Reshaping a nanobody against bacterial thioredoxin

A tryptophan, with its broad aromatic ring, is the landmark of this site on a bacterial thioredoxin. It sits on a strand, near a short loop and a helical stretch bearing glutamines and histidines. The binder is a nanobody, and each mutant is made from the best design so far, the current lead. All structures and binding outcomes here are computed, and none is measured.

Target sequence: MSFITTYCSHCFTRNRLPVTHIDTSAKCGRCKALLFSQTPCLGKADNFDTLINSDIPVVVDFWASWCGPCQQFAPVFHEVAHELEPRMRFVKVDTEQQSTIAARYAIRSIPTLMVFKQGKLVNQINGSLPKSMFKQWLEQFMDV

Starting nanobody: EVQLVESGGGLVQAGGSLRLSCVASGITLSRIFMAWYRQPPGNERDWVATILGDETGYADSVKGRFTVSRDNAKNTLYLQMNSLEPEDTATYYCWDGKNRIWGQGTLVTVSS

Backbone model:
């Protein structure tokens, strides 16, 4: 039986569970909340490494409150999070508040979308996408 | 059930002011990602202003004229619109990013 490890949406405790139990009803073993909130998590200096260290692929939206294109894209990102989690995990990083994270990944334009698997950057897009193209782009990273 | 209700729209002369309200029920606004968007007649919906915690952001076209704020006691999001221009004419929508809920909209018409 295959297992995966991923973070809890509420307490960020790493949970190990069988792939057959990955659905929207799964509960965190520590805090008992829903493991997958189907809404983006806020990536911060104290949790970012935990969030990207997930066997389930993680897409990160780097944004800022002043960024018009970021905010125009935000409803799409949130809708897709609801539709695709737990097949993907969804994280937002406010580059104004998380300058260390932005510097580590050399974020020079926003929005920037990055996909991580097991802590490793596997793909990125500088900019945003219409909903159907965003879902199509994400599907190439979804497997076990 | 989560519901957002916008109000405060209406007809105003250029240079005037309006304050829009978005009253939430079924959710507490204090820590969630909220925003205002607007849809001008015959056009797509455009971002106006965002609030998350104490952080705010504004579209270039409204910066310095509009202020987004939140009253946690009244569970209400506000958009103060000053120095209104005819180009601000639109239906204004409140958006809750956590629950992905839109309000029904409130129409603002700015006459020249």
């Amino acid at each position: 039986m295959s297992f995966i490890t991923t973070y809890c949406s509420h307490c960020f405790t790493r949970n190990r569970l069988p792939v057959t139990h990955i659905d929207t009803s799964a509960k965190c073993g520590r805090c008992k909340a829903l493991l997958f909130s189907q809404t983006p998590c806020l990536g911060k200096a104290d949790n970012f490494d935990t969030l990207i260290n997930s066997d389930i692929p993680v897409v990160v939206d780097f944004w800022a409150s002043w960024c018009g294109p970021c905010q125009q894209f935000a409803p799409v990102f949130h809708e897709v999070a609801h539709e695709l989690e737990p097949r993907m995990r969804f994280v937002k990083v406010d580059t104004e508040q998380q300058s260390t994270i932005a510097a580590r990944y050399a974020i020079r334009s926003i929005p920037t979308l990055m996909v991580f698997k097991q802590g490793k950057l596997v793909n990125q897009i500088n900019g945003s996408l219409p909903k159907s193209m965003f879902k199509q782009w994400l599907e190439q990273f979804m497997d076990v | 059930e989560v519901q957002l209700v916008e109000s405060g729209g209406g007809l105003v002369q250029a240079g005037g002011s309006l304050r829009l309200s978005c009253v939430a029920s079924g959710i507490t606004l204090s820590r969630i990602f909220m925003a205002w968007y607007r849809q001008p007649p015959g056009n797509e919906r455009d971002w106006v202003a965002t609030i998350l915690g104490d952080e705010t952001g504004y579209a270039d076209s409204v910066k310095g004229r509009f202020t987004v704020s939140r009253d946690n006691a009244k569970n209400t999001l506000y958009l103060q619109m000053n120095s209104l221009e005819p180009e601000d004419t639109a239906t204004y929508y409140c958006w809750d990013g956590k629950n992905r809920i839109w309000g029904q909209g409130t129409l603002v018409t700015v006459s020249s």

Residues are numbered sequentially along each chain, without an antibody numbering scheme. At the start, the binder's CDR1 rests on the target's W63, CDR2 reaches W63, S65 and Q71, and CDR3 lies along the helix from A74 to H82. The binder's framework also contributes, through Y37, R45, W47 and W102.

Mutant 1. The binder's G57, in CDR2, only grazes the target's loop residue S65. G57→N: a worse binder, by prediction. The mutant has no reliable pose, so contacts cannot explain the drop. Glycine allows unusual backbone angles, and this version of the loop may use that freedom.

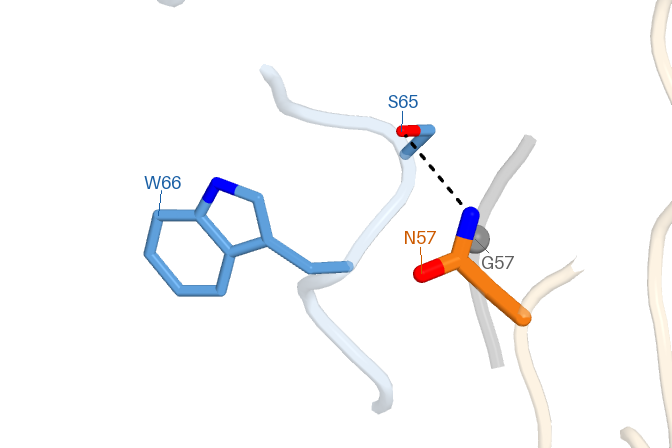
G57→N near the target's S65 and W66, with the old side chain gray, the new one orange and target residues blue. Here and below, any dashes link polar atoms that lie close in one sampled model; only those that persist from model to model count as bonds in the text.

Mutant 2. The binder's K98, in CDR3, brushes the target's T39 at the edge of the interface. As for K98→Q, the binder is predicted to end up binding better. Glutamine touches T39 just as lightly, so the contacts leave the gain unexplained, although shedding a positive charge may matter. Q98 is carried forward.

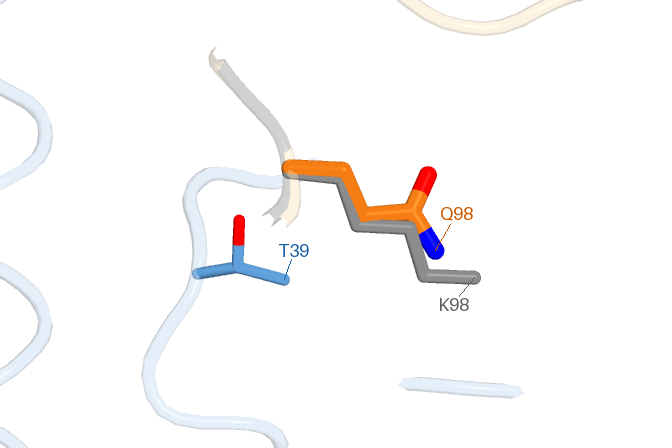
K98→Q beside the target's T39.

Mutant 3. Let's talk about G57→N again, now with Q98 present and the glycine still skimming the target's S65. It hurts predicted binding. Once more no dependable pose emerges, so the replacement in CDR3 has not made asparagine acceptable here.

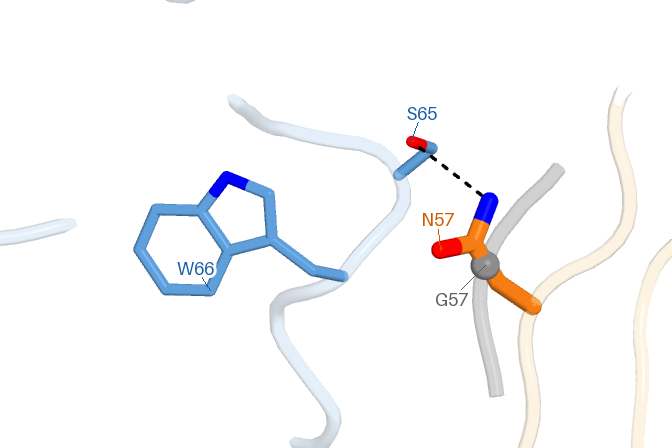
G57→N near the target's S65 and W66.

Mutant 4. In T50→H + G57→H + G97→H, the binder's T50 starts out hydrogen-bonded to and packed against the target's Q71, G57 grazes S65, and the backbone of G97 hydrogen-bonds to H78. The effect on computed binding, judged against the current lead, is a large reduction. The pose becomes uncertain. Rings in place of small residues could crowd the interface, but no single histidine can be blamed.

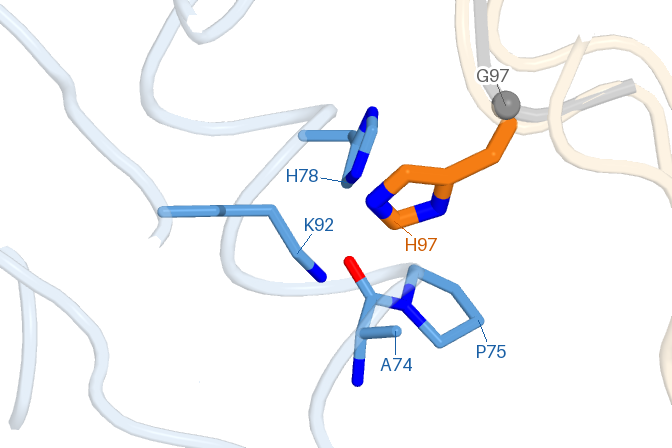
G97→H overlaid on the lead's pose, with the target's A74, P75, H78 and K92.

Mutant 5. Next comes G57→S + W95→L + Q98→L. The binder's W95, in CDR3, lies against the target's A74, P75 and H78, while G57 and Q98 make only glancing contact with S65 and T39. For predicted binding, the combination is very harmful. No convincing pose is found. Leucine may cover too little of the helix to hold this arrangement, though its effect is not isolated.

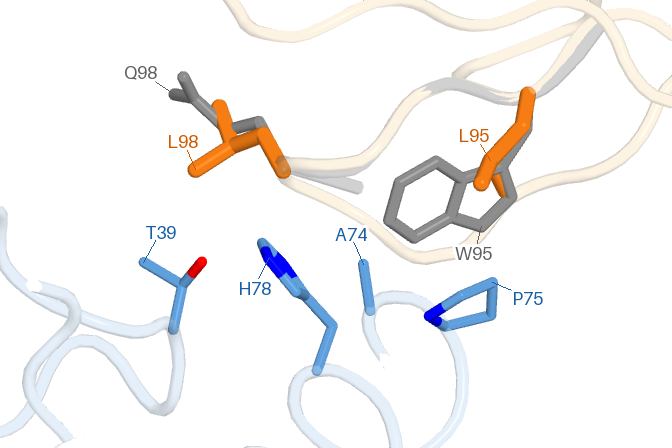
W95→L and Q98→L overlaid on the lead's pose, with the target's T39, A74, P75 and H78.

Mutant 6. G97→E adds an acidic side chain where the binder's backbone hydrogen-bonds to the target's H78. Its status: modelled affinity falls far below that of the current lead. Without a trustworthy pose, we can only suppose that this lead accommodates the added bulk or charge poorly.

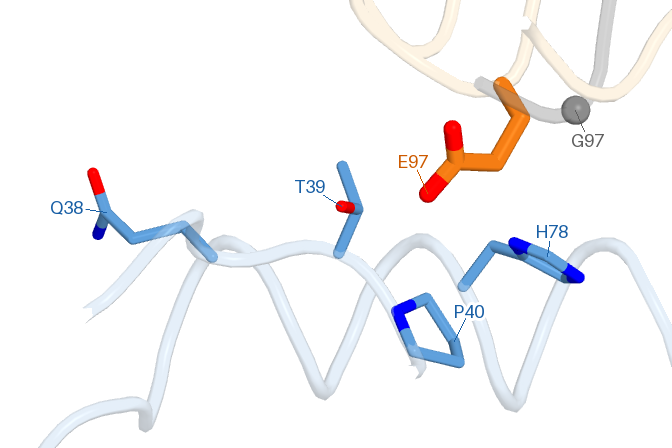
G97→E with the target's Q38, T39, P40 and H78.

Mutant 7. The binder's R100, in CDR3, packs against the target's H78 and H82 and hydrogen-bonds to H82. R100→K: a far worse predicted binder. The complex cannot be placed with confidence. Keeping the charge is not enough, perhaps because lysine lacks the flat end group that arginine can lay against histidine rings.

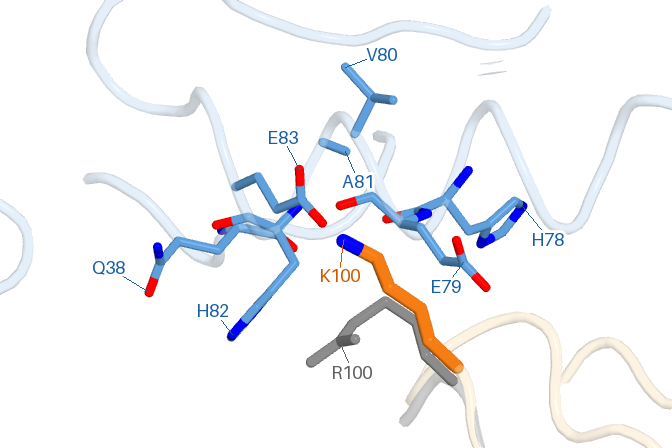
R100→K overlaid on the lead's pose, near the target's H78, E79 and H82.

Mutant 8. T50→Y + G57→N + W95→L alters the binder's hydrogen bond to the target's Q71, its light touch on S65 and its packing on A74, P75 and H78. With these replacements, the binder is expected to bind about as well as before. It adopts a different pose, however: Y50 rests on H78, N57 packs on P75 and hydrogen-bonds to the Q71 backbone, and L95 has no lasting contact. The tie therefore says little about how these residues suit the original pose, and the lead stays.

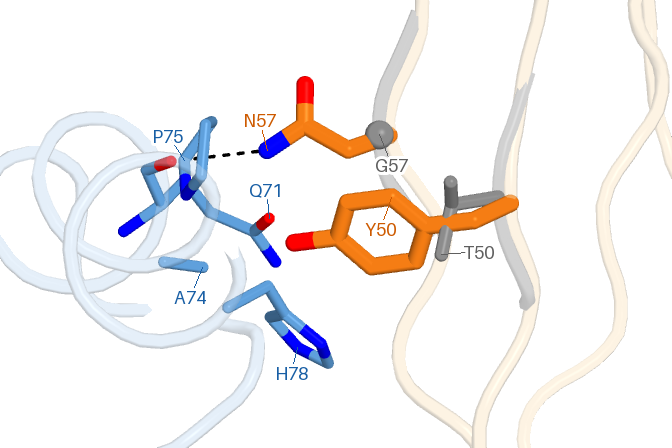
T50→Y and G57→N, with the old binder overlaid on the new pose, near the target's Q71, A74, P75 and H78.

Mutant 9. Consider T50→G + G57→N + R100→T, at binder positions that hold the target's Q71, graze S65 and lie against H78 and H82. It badly hurts computed binding. No clear pose remains. Removing the side chains that hydrogen-bond to Q71 and H82 may loosen the grip along the helix, but the replacements cannot be separated.

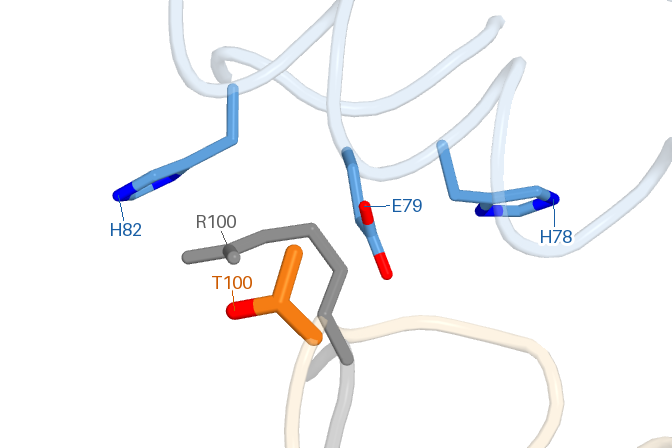
R100→T beside the target's H78, E79 and H82.

Mutant 10. F33→P replaces the binder's CDR1 ring that packs on the target's W63. The predicted effect, relative to the current lead, is a steep reduction. The mutant finds no secure pose. Proline offers no aromatic face and constrains the backbone, either of which could account for the loss.

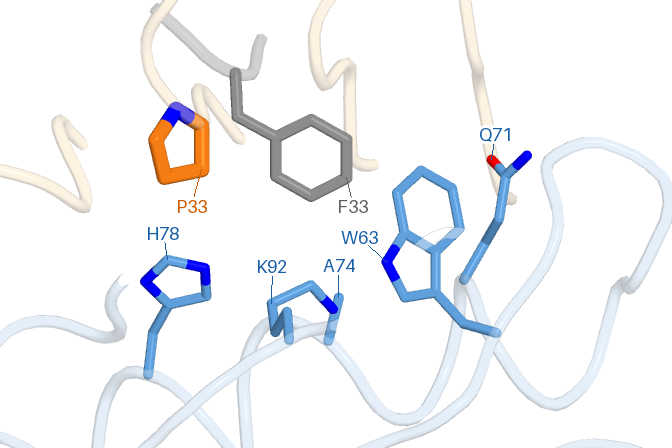
F33→P with the target's W63, Q71, A74, H78 and K92.

Mutant 11. G97→R puts a long, basic side chain at the binder's backbone hydrogen bond to the target's H78. For modelled binding, it is strongly detrimental. The pose is again unresolved. With both charges faring badly, this lead may simply be poorly arranged for a large side chain at 97.

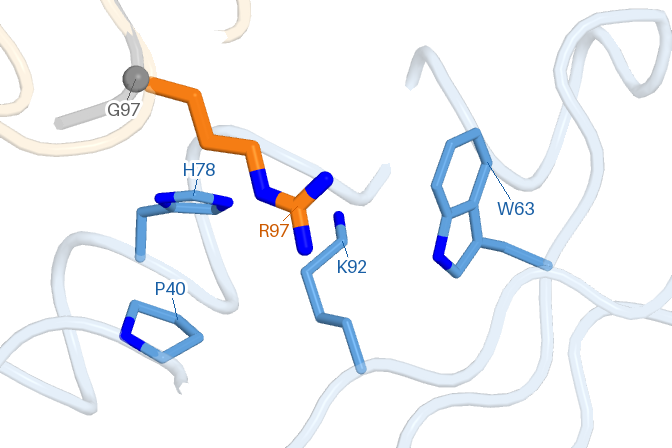
G97→R overlaid on the lead's pose, with the target's P40, W63, H78 and K92.

Mutant 12. In F33→W + G57→N + R100→V, the outgoing binder residues pack on the target's W63, skim S65 and engage H78 and H82, respectively. The status here: predicted affinity improves over the current lead. W33 keeps W63 and extends to A74, H78 and K92. N57 packs against and hydrogen-bonds to S65, V100 rests on H78 and E79, and the binder's L52 loses touch with W63. The larger ring plausibly bridges strand and helix, but credit belongs to the set, and all three are carried forward. Notice that N57, unfavorable alone, is accepted in this company.

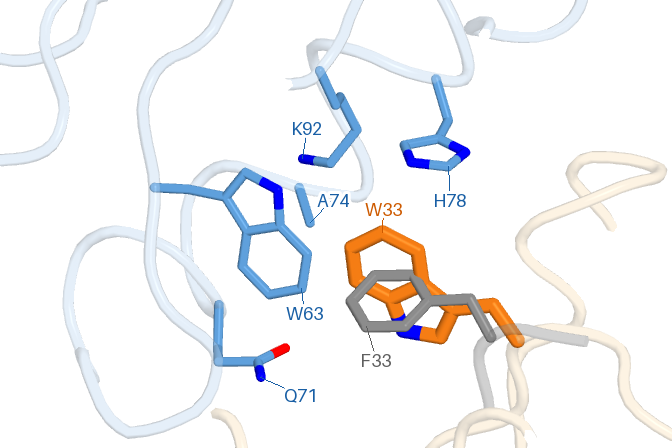
F33→W with the target's W63, Q71, A74, H78 and K92.

Mutant 13. The binder's W95 covers the target's A74, P75 and H78, G97 bonds to H78 through its backbone, and V100 touches H78 and E79. W95→F + G97→M + V100→T: no real change in predicted binding. F95 retains only P75, while M97 packs on A74 and H78 and keeps the backbone bond. T100 matches valine's contacts, and W33 loses A74 and H78. Methionine seems to take over the surface that the tryptophans give up. The lead is unchanged.

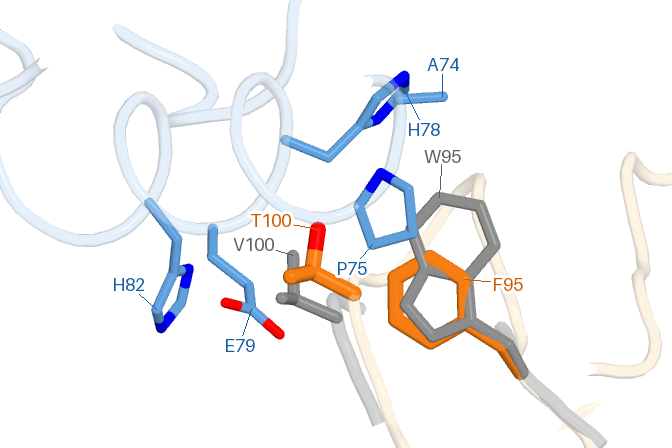
V100→T and W95→F with the target's A74, P75, H78, E79 and H82.

Mutant 14. The binder's E55, in CDR2, hydrogen-bonds to the target's S65 but lies close to the like-charged D94. With E55→T, the binder is modelled to bind much as before. Threonine hardly reaches S65, so the lost bond and the relieved repulsion may cancel. E55 stays.

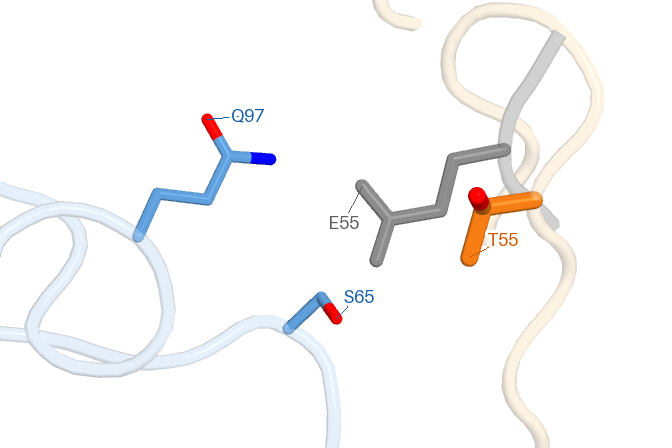
E55→T near the target's S65 and Q97.

Mutant 15. Now take V100→K, where the binder's valine sits against the target's H78 and E79. It greatly weakens predicted binding. There is no credible pose, despite the prospect of pairing with E79. Lysine has now fared badly here in two leads, suggesting that its flexible chain and compact charge suit this histidine-rich surface poorly.

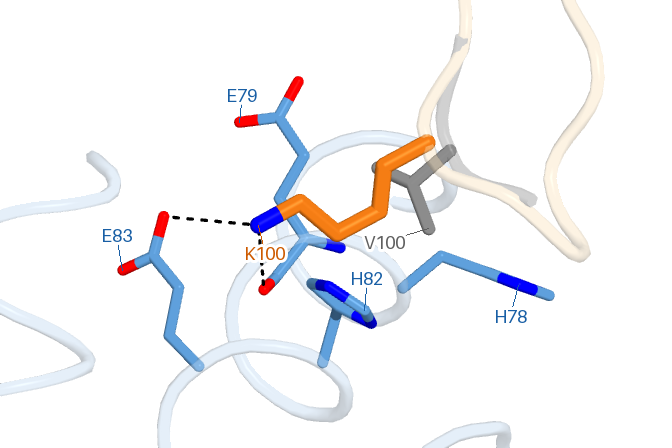
V100→K with the target's H78, E79, H82 and E83.

Mutant 16. T50→S + E55→S + N57→L changes the CDR2 side chains that hydrogen-bond to the target: T50 to Q71, and E55 and N57 to S65. The computed effect against the current lead is a large loss. No firm pose is obtained. Leucine cannot make asparagine's side-chain bond and serine is shorter than glutamate, so S65 may be left without a partner, though no replacement is tested alone here.

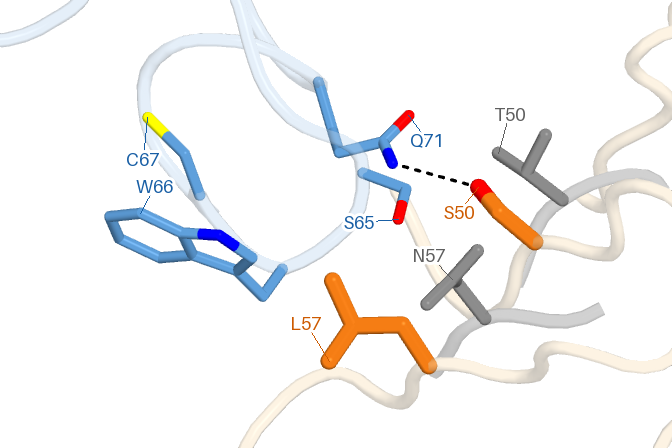
N57→L and T50→S with the target's S65, W66, C67 and Q71.

Mutant 17. V100→M lengthens the binder's nonpolar side chain that rests on the target's H78 and E79. For expected binding, this is harmful. M100 packs on H78 and H82, giving up E79. Elsewhere, N57 gains the target's W66 and W33 loses H78. A compact, branched residue may sit more steadily here than a flexible chain.

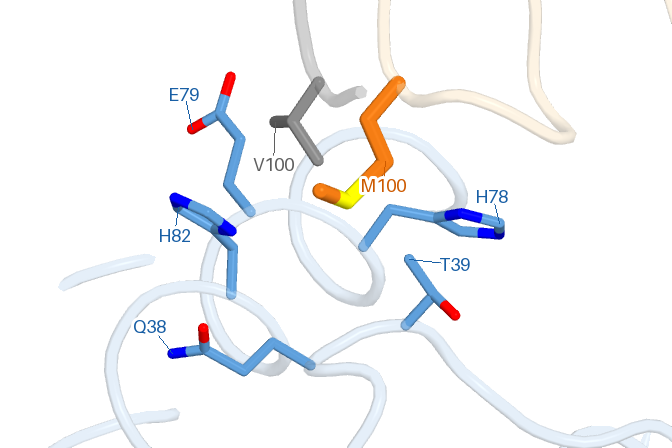
V100→M with the target's Q38, T39, H78, E79 and H82.

Mutant 18. G97→E returns, now alongside W33, N57 and V100, with the glycine backbone still hydrogen-bonded to the target's H78. Its status: predicted affinity rises far above that of the current lead. E97 keeps the backbone bond and shows no new contact of its own. W33 trades H78 for packing and a hydrogen bond with Q71, and N57 adds packing on W66. The benefit may therefore be indirect, through a small shift in how the binder sits. The replacement that was so costly in mutant 6 is carried forward.

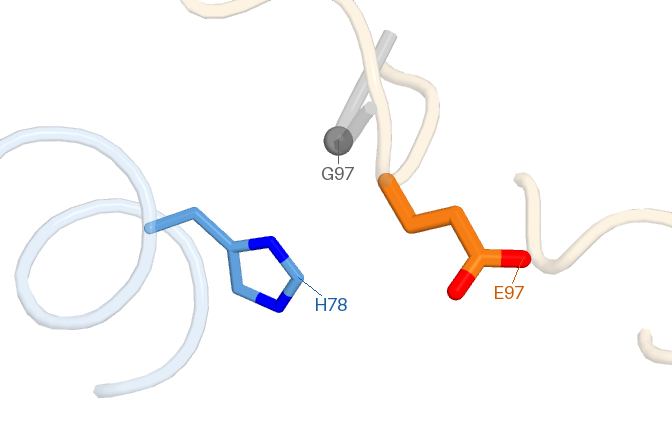
G97→E beside the target's H78.

Mutant 18 is the best design overall, with a confidently modelled interface and far better predicted binding than the start. It carries F33→W + G57→N + G97→E + K98→Q + R100→V.

Final nanobody: EVQLVESGGGLVQAGGSLRLSCVASGITLSRIWMAWYRQPPGNERDWVATILGDETNYADSVKGRFTVSRDNAKNTLYLQMNSLEPEDTATYYCWDEQNVIWGQGTLVTVSS

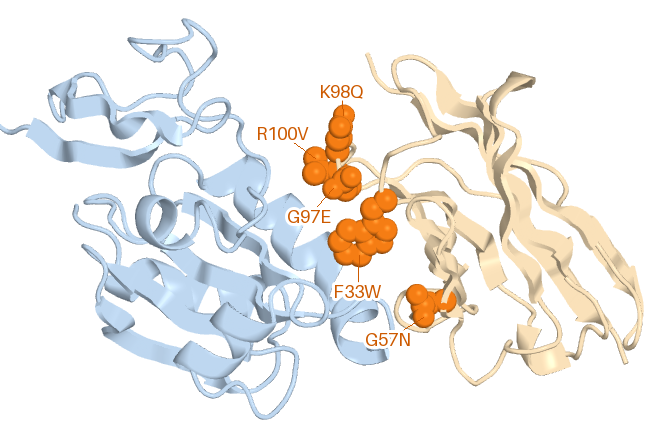
The final complex, with the target pale blue, the binder pale orange and the side chains that differ from the start as orange spheres.

For this target, the predictions favor a large aromatic residue at binder position 33, spanning the target's W63, Q71, A74 and K92, and another at 95, over A74, P75 and H78. In CDR2 they favor polar partners, with T50 for Q71 and N57 for the S65 and W66 loop, while 55 accepts glutamate or threonine. In CDR3 they favor neutral glutamine over lysine at 98, compact valine at 100 against H78, E79 and H82, and glutamate at 97 with its backbone bonded to H78. The binder's Y37, R45, W47 and W102 hold the helical surface from G68 to E79 in the final model, though none was varied.

The predictions argue against proline at 33, lysine or methionine at 100, and replacing CDR2's hydrogen-bonding residues all at once. They also favor keeping W33, N57, E97 and V100 together, since N57 and E97 each lower predicted binding when placed alone in an earlier lead.